The target is a DUF6388 family protein from Pseudomonadaceae.

Target sequence: MSYKERLQEARAKFFIDNPALAATIDNVSLTVIESVGMSVDDYRHQKRVEVYAKAQEASGKDPAGFCAHILGASADQEQAWRLEQHRKIASAMGMEWGEYKALNRISE

Starting nanobody, numbered sequentially along the chain: QVQLQESGGGLVQAGGSLRLSCKASGITFSRYIMTWYRQAPGKERELVALISTRGATNTVDSVKGRFTISRDNVQNTVYLEMNNLKPEDTAVYYCNALNSNLDLHYWGQGTQVTVSS

Computed backbone of the complex, before any changes:
């Protein structure tokens, strides 16, 4: 399962488990959505990304831990996902992996 | 509501220095990767420097040695210290916050930096 697919699955399950939050997003009127110049699907996706991110922050868990909690992942899966997340952050920063690991005190 | 507010821009002579600040509210600042971008008139917005949640930095070659990014997680503020400024550094400078999932960006309104010869 790719990082993107795992994140999408965790987000989908999060809103299944929190239907009041899903309803709050899905009940925004078409007139409001059109006024900000977005398609309905793009608006709802962006709002789901935002609400999920705020819940993750409030949980006190890092991204891998929050995702693992939602999906019921094993400790070994969670640790593999945590390492993968760091590799993606290093790449997004344009930082060499060995340098990133040293600065962030990561062991493999 | 999430807000990123840049300050510290202005007019400065070539060879001079400025320190930009970007104060964040409405996010858990310590969990965000902070980035400075700039956009000169008629050009695409370009990355200048980034700083990770734990303080690791990367700075583009064109400003390396002249610009330093830093952060203060108590004050929820990211800084860009700019030294030995050149006319080609003239741009609007934008603060950006990127979440740890790498799928959510917040932007400031920008602060103008103008470097006269």

Every structure and every effect on binding described here is a computational prediction, not a measurement.

Round 1 makes the swaps R31N/I33W/S52W in the binder's CDR1 and CDR2, and predicted affinity falls sharply. R31 lay against target E57 and hydrogen bonded to the backbone of target K61, whereas the shorter N31 only grazes E57. W33 adds target M93 to isoleucine's contact with I89, and W52 leaves M93 for target N104. Binder Y106 gains a hydrogen bond to target E50, but binder T28 and Y32 lose bonds to E57. A looser CDR1 may be the cost, and the starting design remains the parent sequence.

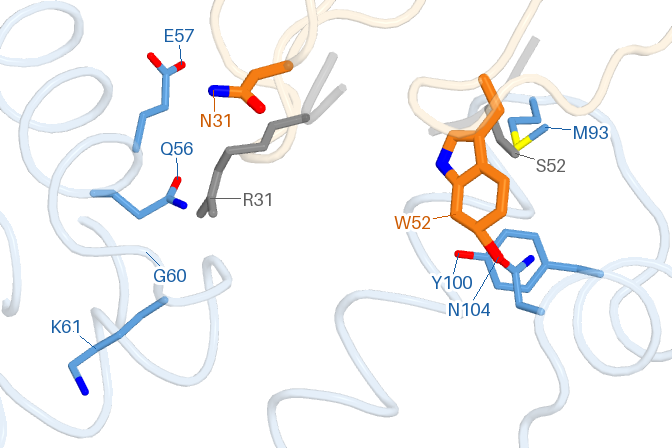
R31N and S52W near target E57, K61, M93 and N104, with old side chains in gray, new ones in orange and target residues in blue. Each close-up shows one of several predicted models, with close polar atoms joined by dashes; a bond that most other predictions lack is treated as absent in the text.

Round 2, R31D/S100Y/L102F, gives a much poorer predicted binder. In CDR3 of the parent sequence, S100 rests on target P63 and L102 on target K88 and I89. The variant has no reliable placement on the target, so its contacts are unknown. Two aromatic rings might crowd CDR3, and D31 could repel target E57.

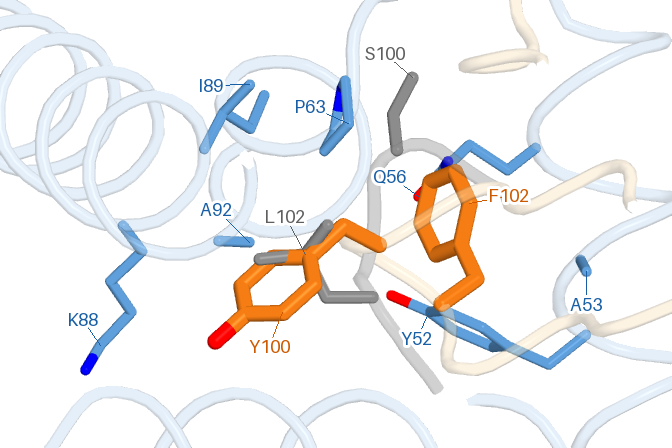
L102F and S100Y overlaid on the parent pose, near target P63, K88 and I89.

In round 3, I33S/S100N/N101D ranks far worse. Binder N101 normally touches target L7 and hydrogen bonds to target Q56 and, through its backbone, Y3. Aspartate keeps the shape but adds a charge and cannot donate a side-chain hydrogen bond, while S33 gives up the nonpolar bulk that met target I89. With the pose uncertain, neither these changes nor N100 can be singled out.

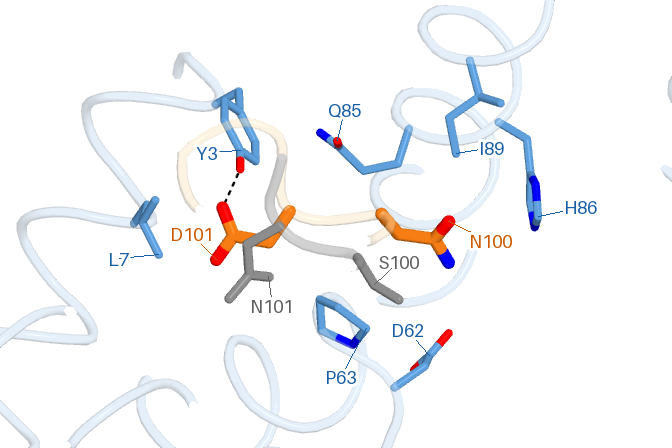
N101D and S100N with target Y3, L7, P63 and Q85.

Round 4 tries I33F/L50W/S100A, which is predicted to be strongly deleterious. F33 reaches target M93 as well as I89, and W50 reaches target M95 as well as M93. A100 keeps the contact with target P63 and adds a backbone hydrogen bond to Q85. However, binder R54 and N58 lose their bonds to the backbone of target N104 and G94, respectively. The larger rings may push CDR2 out of place, so touching more residues need not mean a better fit.

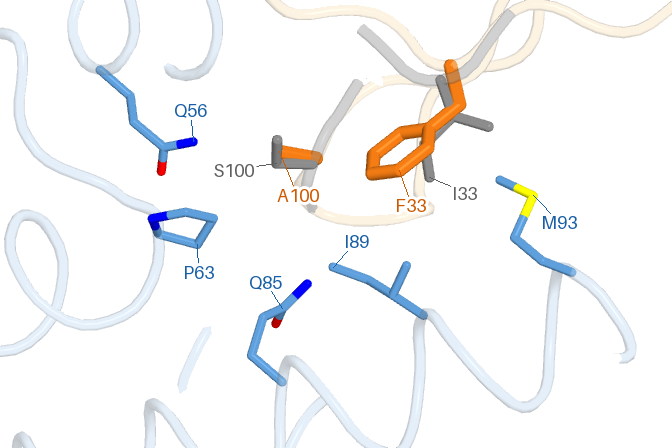
S100A and I33F with target P63, Q85, I89 and M93.

Round 5 brings S52T/S100L/H105D, and predicted affinity drops steeply. Binder S52 sat on target M93 and S100 on target P63, while H105 had no lasting contact. No dependable pose emerges. Branched side chains may fit poorly where the two serines sat, although the new charge at 105 could also matter.

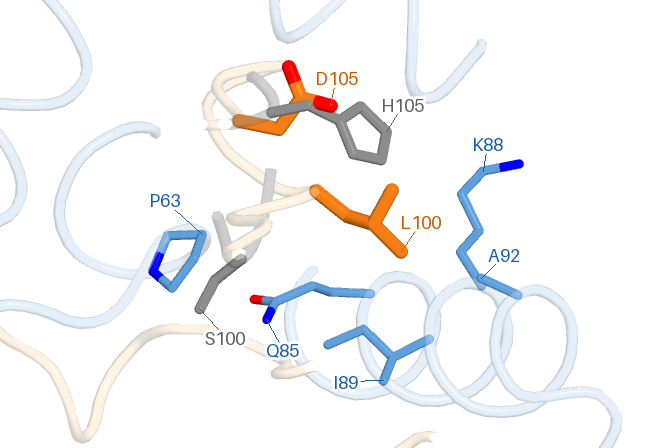
S100L and H105D overlaid on the parent pose, near target P63, Q85 and K88.

The round 6 swaps, G26V/Y32F/L50P, are predicted to destabilize the complex greatly. Binder G26 made a backbone hydrogen bond to target K54, but V26 merely brushes target Q46. F32 lacks the hydroxyl that bonded to target E57 and loses that contact altogether. P50 still meets target M93, yet the binder shifts, and its T28 and R31 lose their hydrogen bonds too. Proline is a poor fit for a beta strand, which may contribute to the movement.

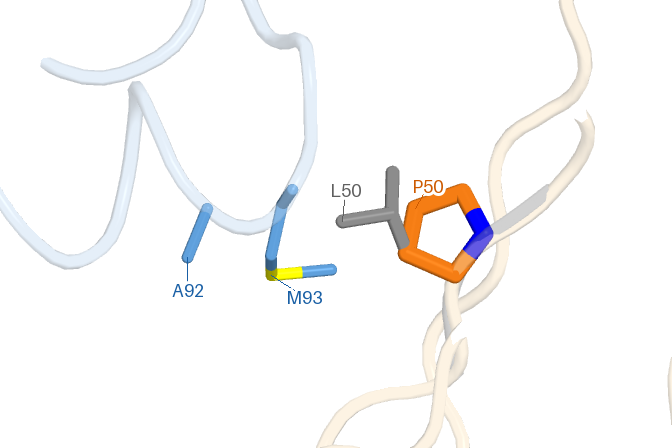
L50P near target A92 and M93, with the old binder overlaid on the new pose.

Round 7 trims three side chains with I27S/S52G/S100G, and the design ranks much worse. S27 loses a faint contact with target E57, G52 scarcely reaches target M93, and G100 trades packing on target P63 for a backbone bond to Q85. Binder R31 moves its bond from the backbone of K61 to that of E57, T28 loses its backbone bond to E57, and I33 leaves target I89. Thinner packing and floppier loops are plausible causes.

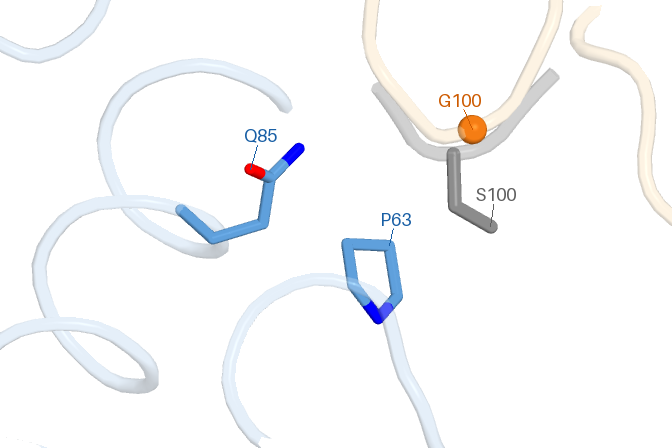
S100G beside target P63 and Q85.

With R31K/R54K/A56M in round 8, predicted affinity rises. In CDR2, A56 touched target M95 and L103, and the longer M56 extends to target Y100 and N104 as well. Binder K31 stays on target E57 without arginine's bond to K61. Binder K54 loses the bond to N104 and barely reaches it, and I33 moves from target I89 to M93. A flexible methionine covering a largely nonpolar patch is the likeliest source of the gain, though it is not tested alone. This variant becomes the parent sequence.

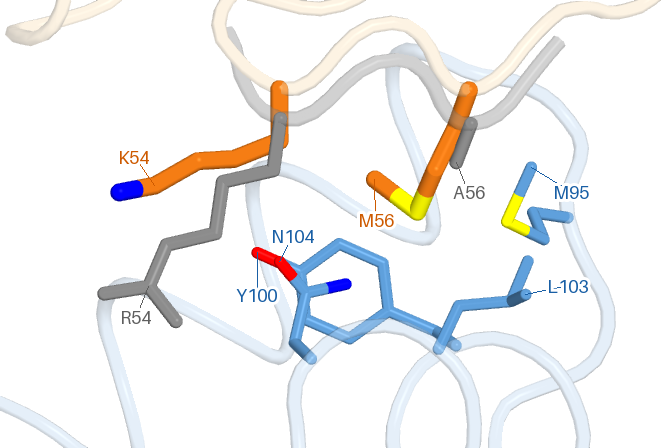
A56M and R54K with target M95, Y100, L103 and N104.

Round 9, Y32W/I51Y/S100Y, yields a far poorer predicted binder than this new parent sequence. Binder Y32 bonded to target E57, and I51 only skimmed target M93. S100 by now touches target P63 and hydrogen bonds to Q56 and, through its backbone, Q85. The variant cannot be placed with confidence. A tyrosine may be too large for the serine's site, as in round 2.

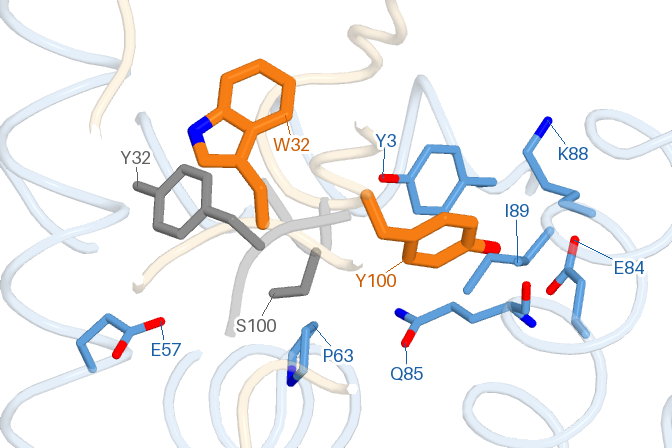
S100Y and Y32W with target E57, P63 and Q85.

In round 10, I33M/S52V/L102I is predicted to be highly deleterious. Binder I33 and S52 both lay on target M93, and L102 on target K88, I89 and A92. No trustworthy pose remains to explain the loss. Since all three replacements are nonpolar, shape may matter here as much as hydrophobicity.

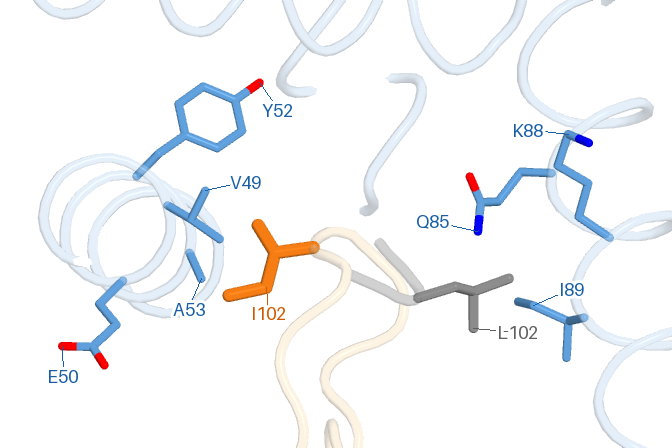
L102I overlaid on the parent pose, near target Q85, K88 and I89.

Round 11 introduces G26D/N101L/Y106H, and predicted affinity falls a long way. Binder G26 bonded to target K54, and Y106 only grazed target E50 and K54. Leucine at 101 could in principle still meet target L7, but it cannot reproduce asparagine's side-chain bonding to target Q56. That explanation is tentative, as the pose is unresolved.

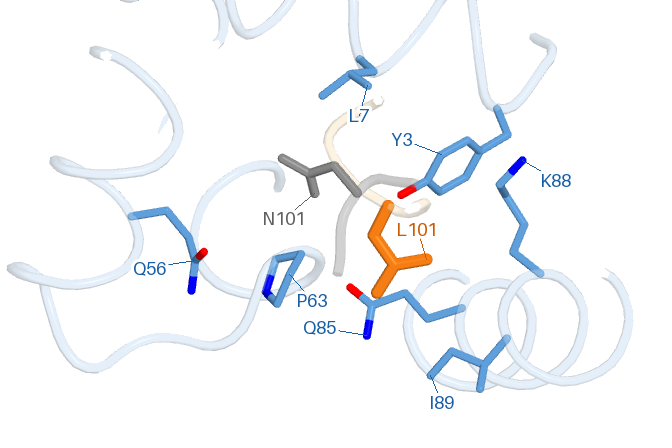
N101L with target Y3, L7 and Q56.

Round 12, K54N/N101E/D103L, ranks far below the parent sequence. Binder K54 had little contact to lose, but D103 formed a salt bridge with target R11, which leucine cannot make. E101 brings extra length and charge to the site by target L7 and Q56. Disrupting these neighboring polar anchors could explain why no convincing pose is found.

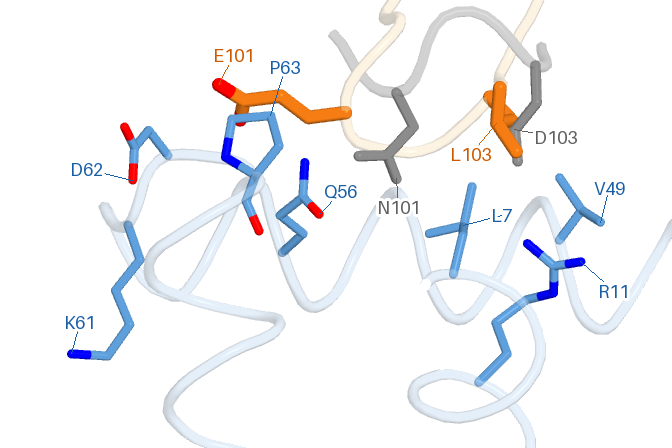
D103L and N101E overlaid on the parent pose, near target L7, R11 and Q56.

Round 13 tests I33W/S52N/S100P, which is predicted to destabilize the complex severely. The first two swaps enlarge residues that sat against target M93. Proline at 100 has neither a hydroxyl nor a backbone NH, so it probably cannot keep serine's bonds to target Q56 and Q85. The new contacts are unknown because the placement is unreliable.

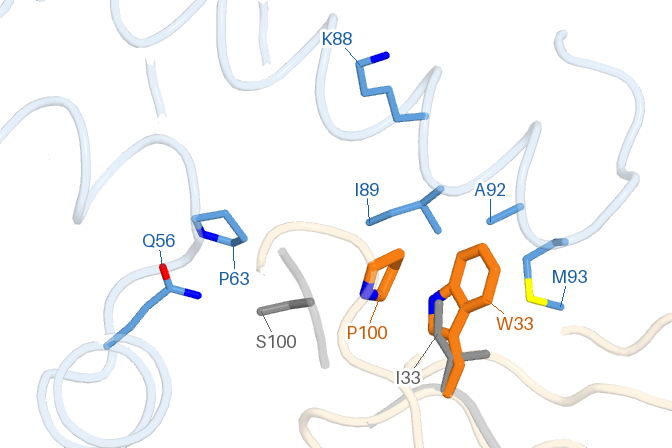
S100P and I33W overlaid on the parent pose, near target Q56, P63, I89 and M93.

Round 14 makes G26Q/Y32D/L50V, and the result is a better predicted binder. Q26 and D32 have no steady contacts, so the bonds to target K54 and E57 at these positions are gone. The smaller V50 still rests on target M93. Binder I33 regains target I89, M56 adds M93 and N58 adds M95, while S100 leaves P63. Valine, which suits a beta strand, may let this face settle more closely, but no swap is isolated. The lost CDR1 bonds appear dispensable, so they may not be the whole explanation for rounds 1 and 6. All three swaps enter the parent sequence.

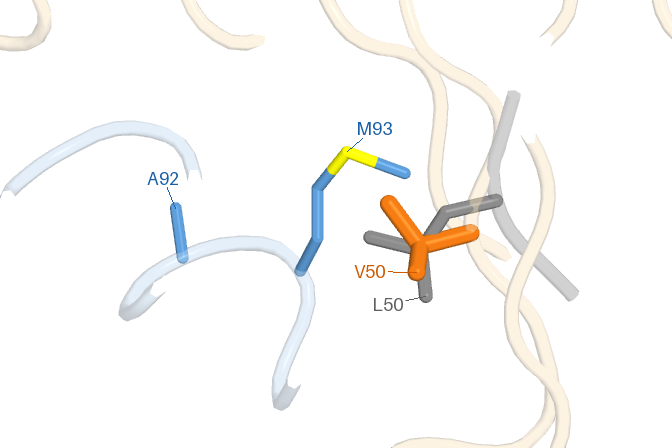
L50V beside target A92 and M93.

In round 15, T28A/S100R/Y106W ranks much worse. Binder T28 had only a marginal contact with target E57, but S100 bonded to target Q56 and Q85, and Y106 to target E50. Arginine is far longer than serine, and tryptophan lacks tyrosine's hydroxyl. Either might upset CDR3, though there is no firm pose to check.

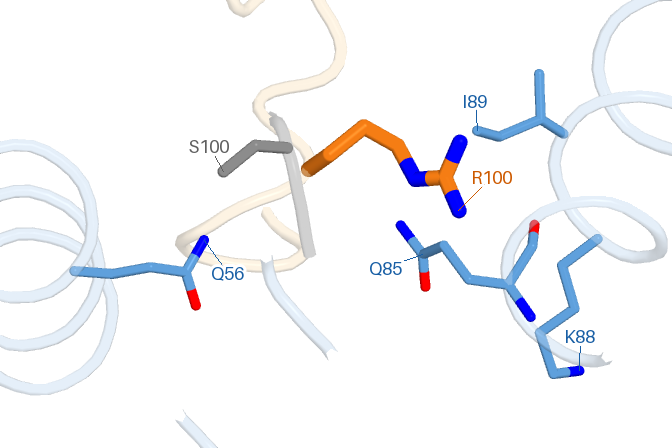
S100R overlaid on the parent pose, near target Q56, Q85 and K88.

Round 16 applies V50T/S52G/L102A, and predicted affinity falls heavily. Binder V50 and S52 lay on target M93, and L102 on target Q85, K88 and I89. Each swap removes nonpolar surface or bulk from one of these contacts, which may be why the variant finds no settled position.

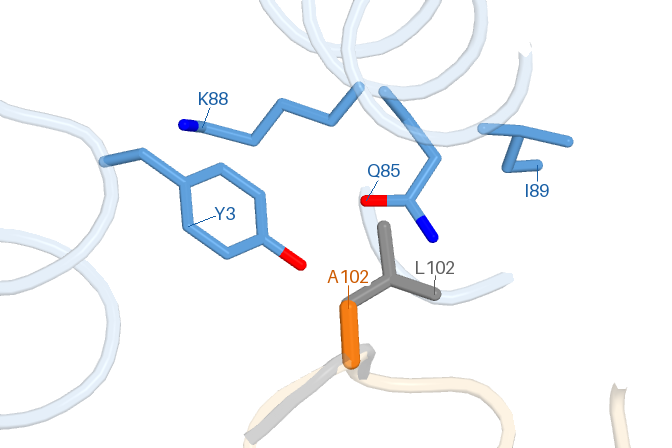
L102A overlaid on the parent pose, near target Q85, K88 and I89.

The best design is the one from round 14, carrying G26Q/R31K/Y32D/L50V/R54K/A56M. It ranks better than the start and has a confidently predicted interface.

Final sequence: QVQLQESGGGLVQAGGSLRLSCKASQITFSKDIMTWYRQAPGKERELVAVISTKGMTNTVDSVKGRFTISRDNVQNTVYLEMNNLKPEDTAVYYCNALNSNLDLHYWGQGTQVTVSS

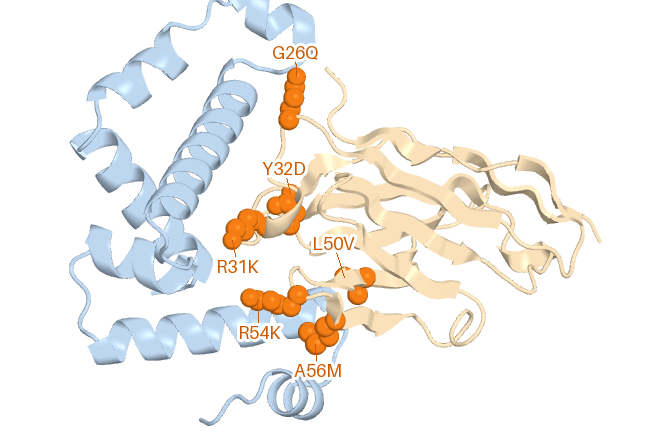
The final complex, with the target in pale blue, the binder in pale orange and side chains that differ from the start as orange spheres.

The predictions favor a binder that covers the target's nonpolar patch from I89 to L103 with modestly sized side chains: I33 on target I89, V50 and S52 on M93, and a flexible M56 across target M93, M95, Y100 and L103. Binder N58 secures the edge by bonding to the backbone of target M93 and G94.

They also favor the original CDR3. It offers a small, polar S100 for target Q56 and Q85, a neutral amide at 101 for Y3, L7 and Q56, a leucine at 102 for K88 and I89, and an acidic D103 for R11. Binder L104 lies on target Q46, V49 and E50, and Y106 bonds to E50. Positions 26 and 32 need no direct contact, and lysine suffices at 31 against target E57.

The changes to avoid are aromatic rings at binder positions 33, 50 and 52, replacement of either serine at 52 or 100, and alterations to 101 through 103. Every variant with one of these is a much poorer predicted binder, although swaps always come in threes, so each individual preference remains an inference.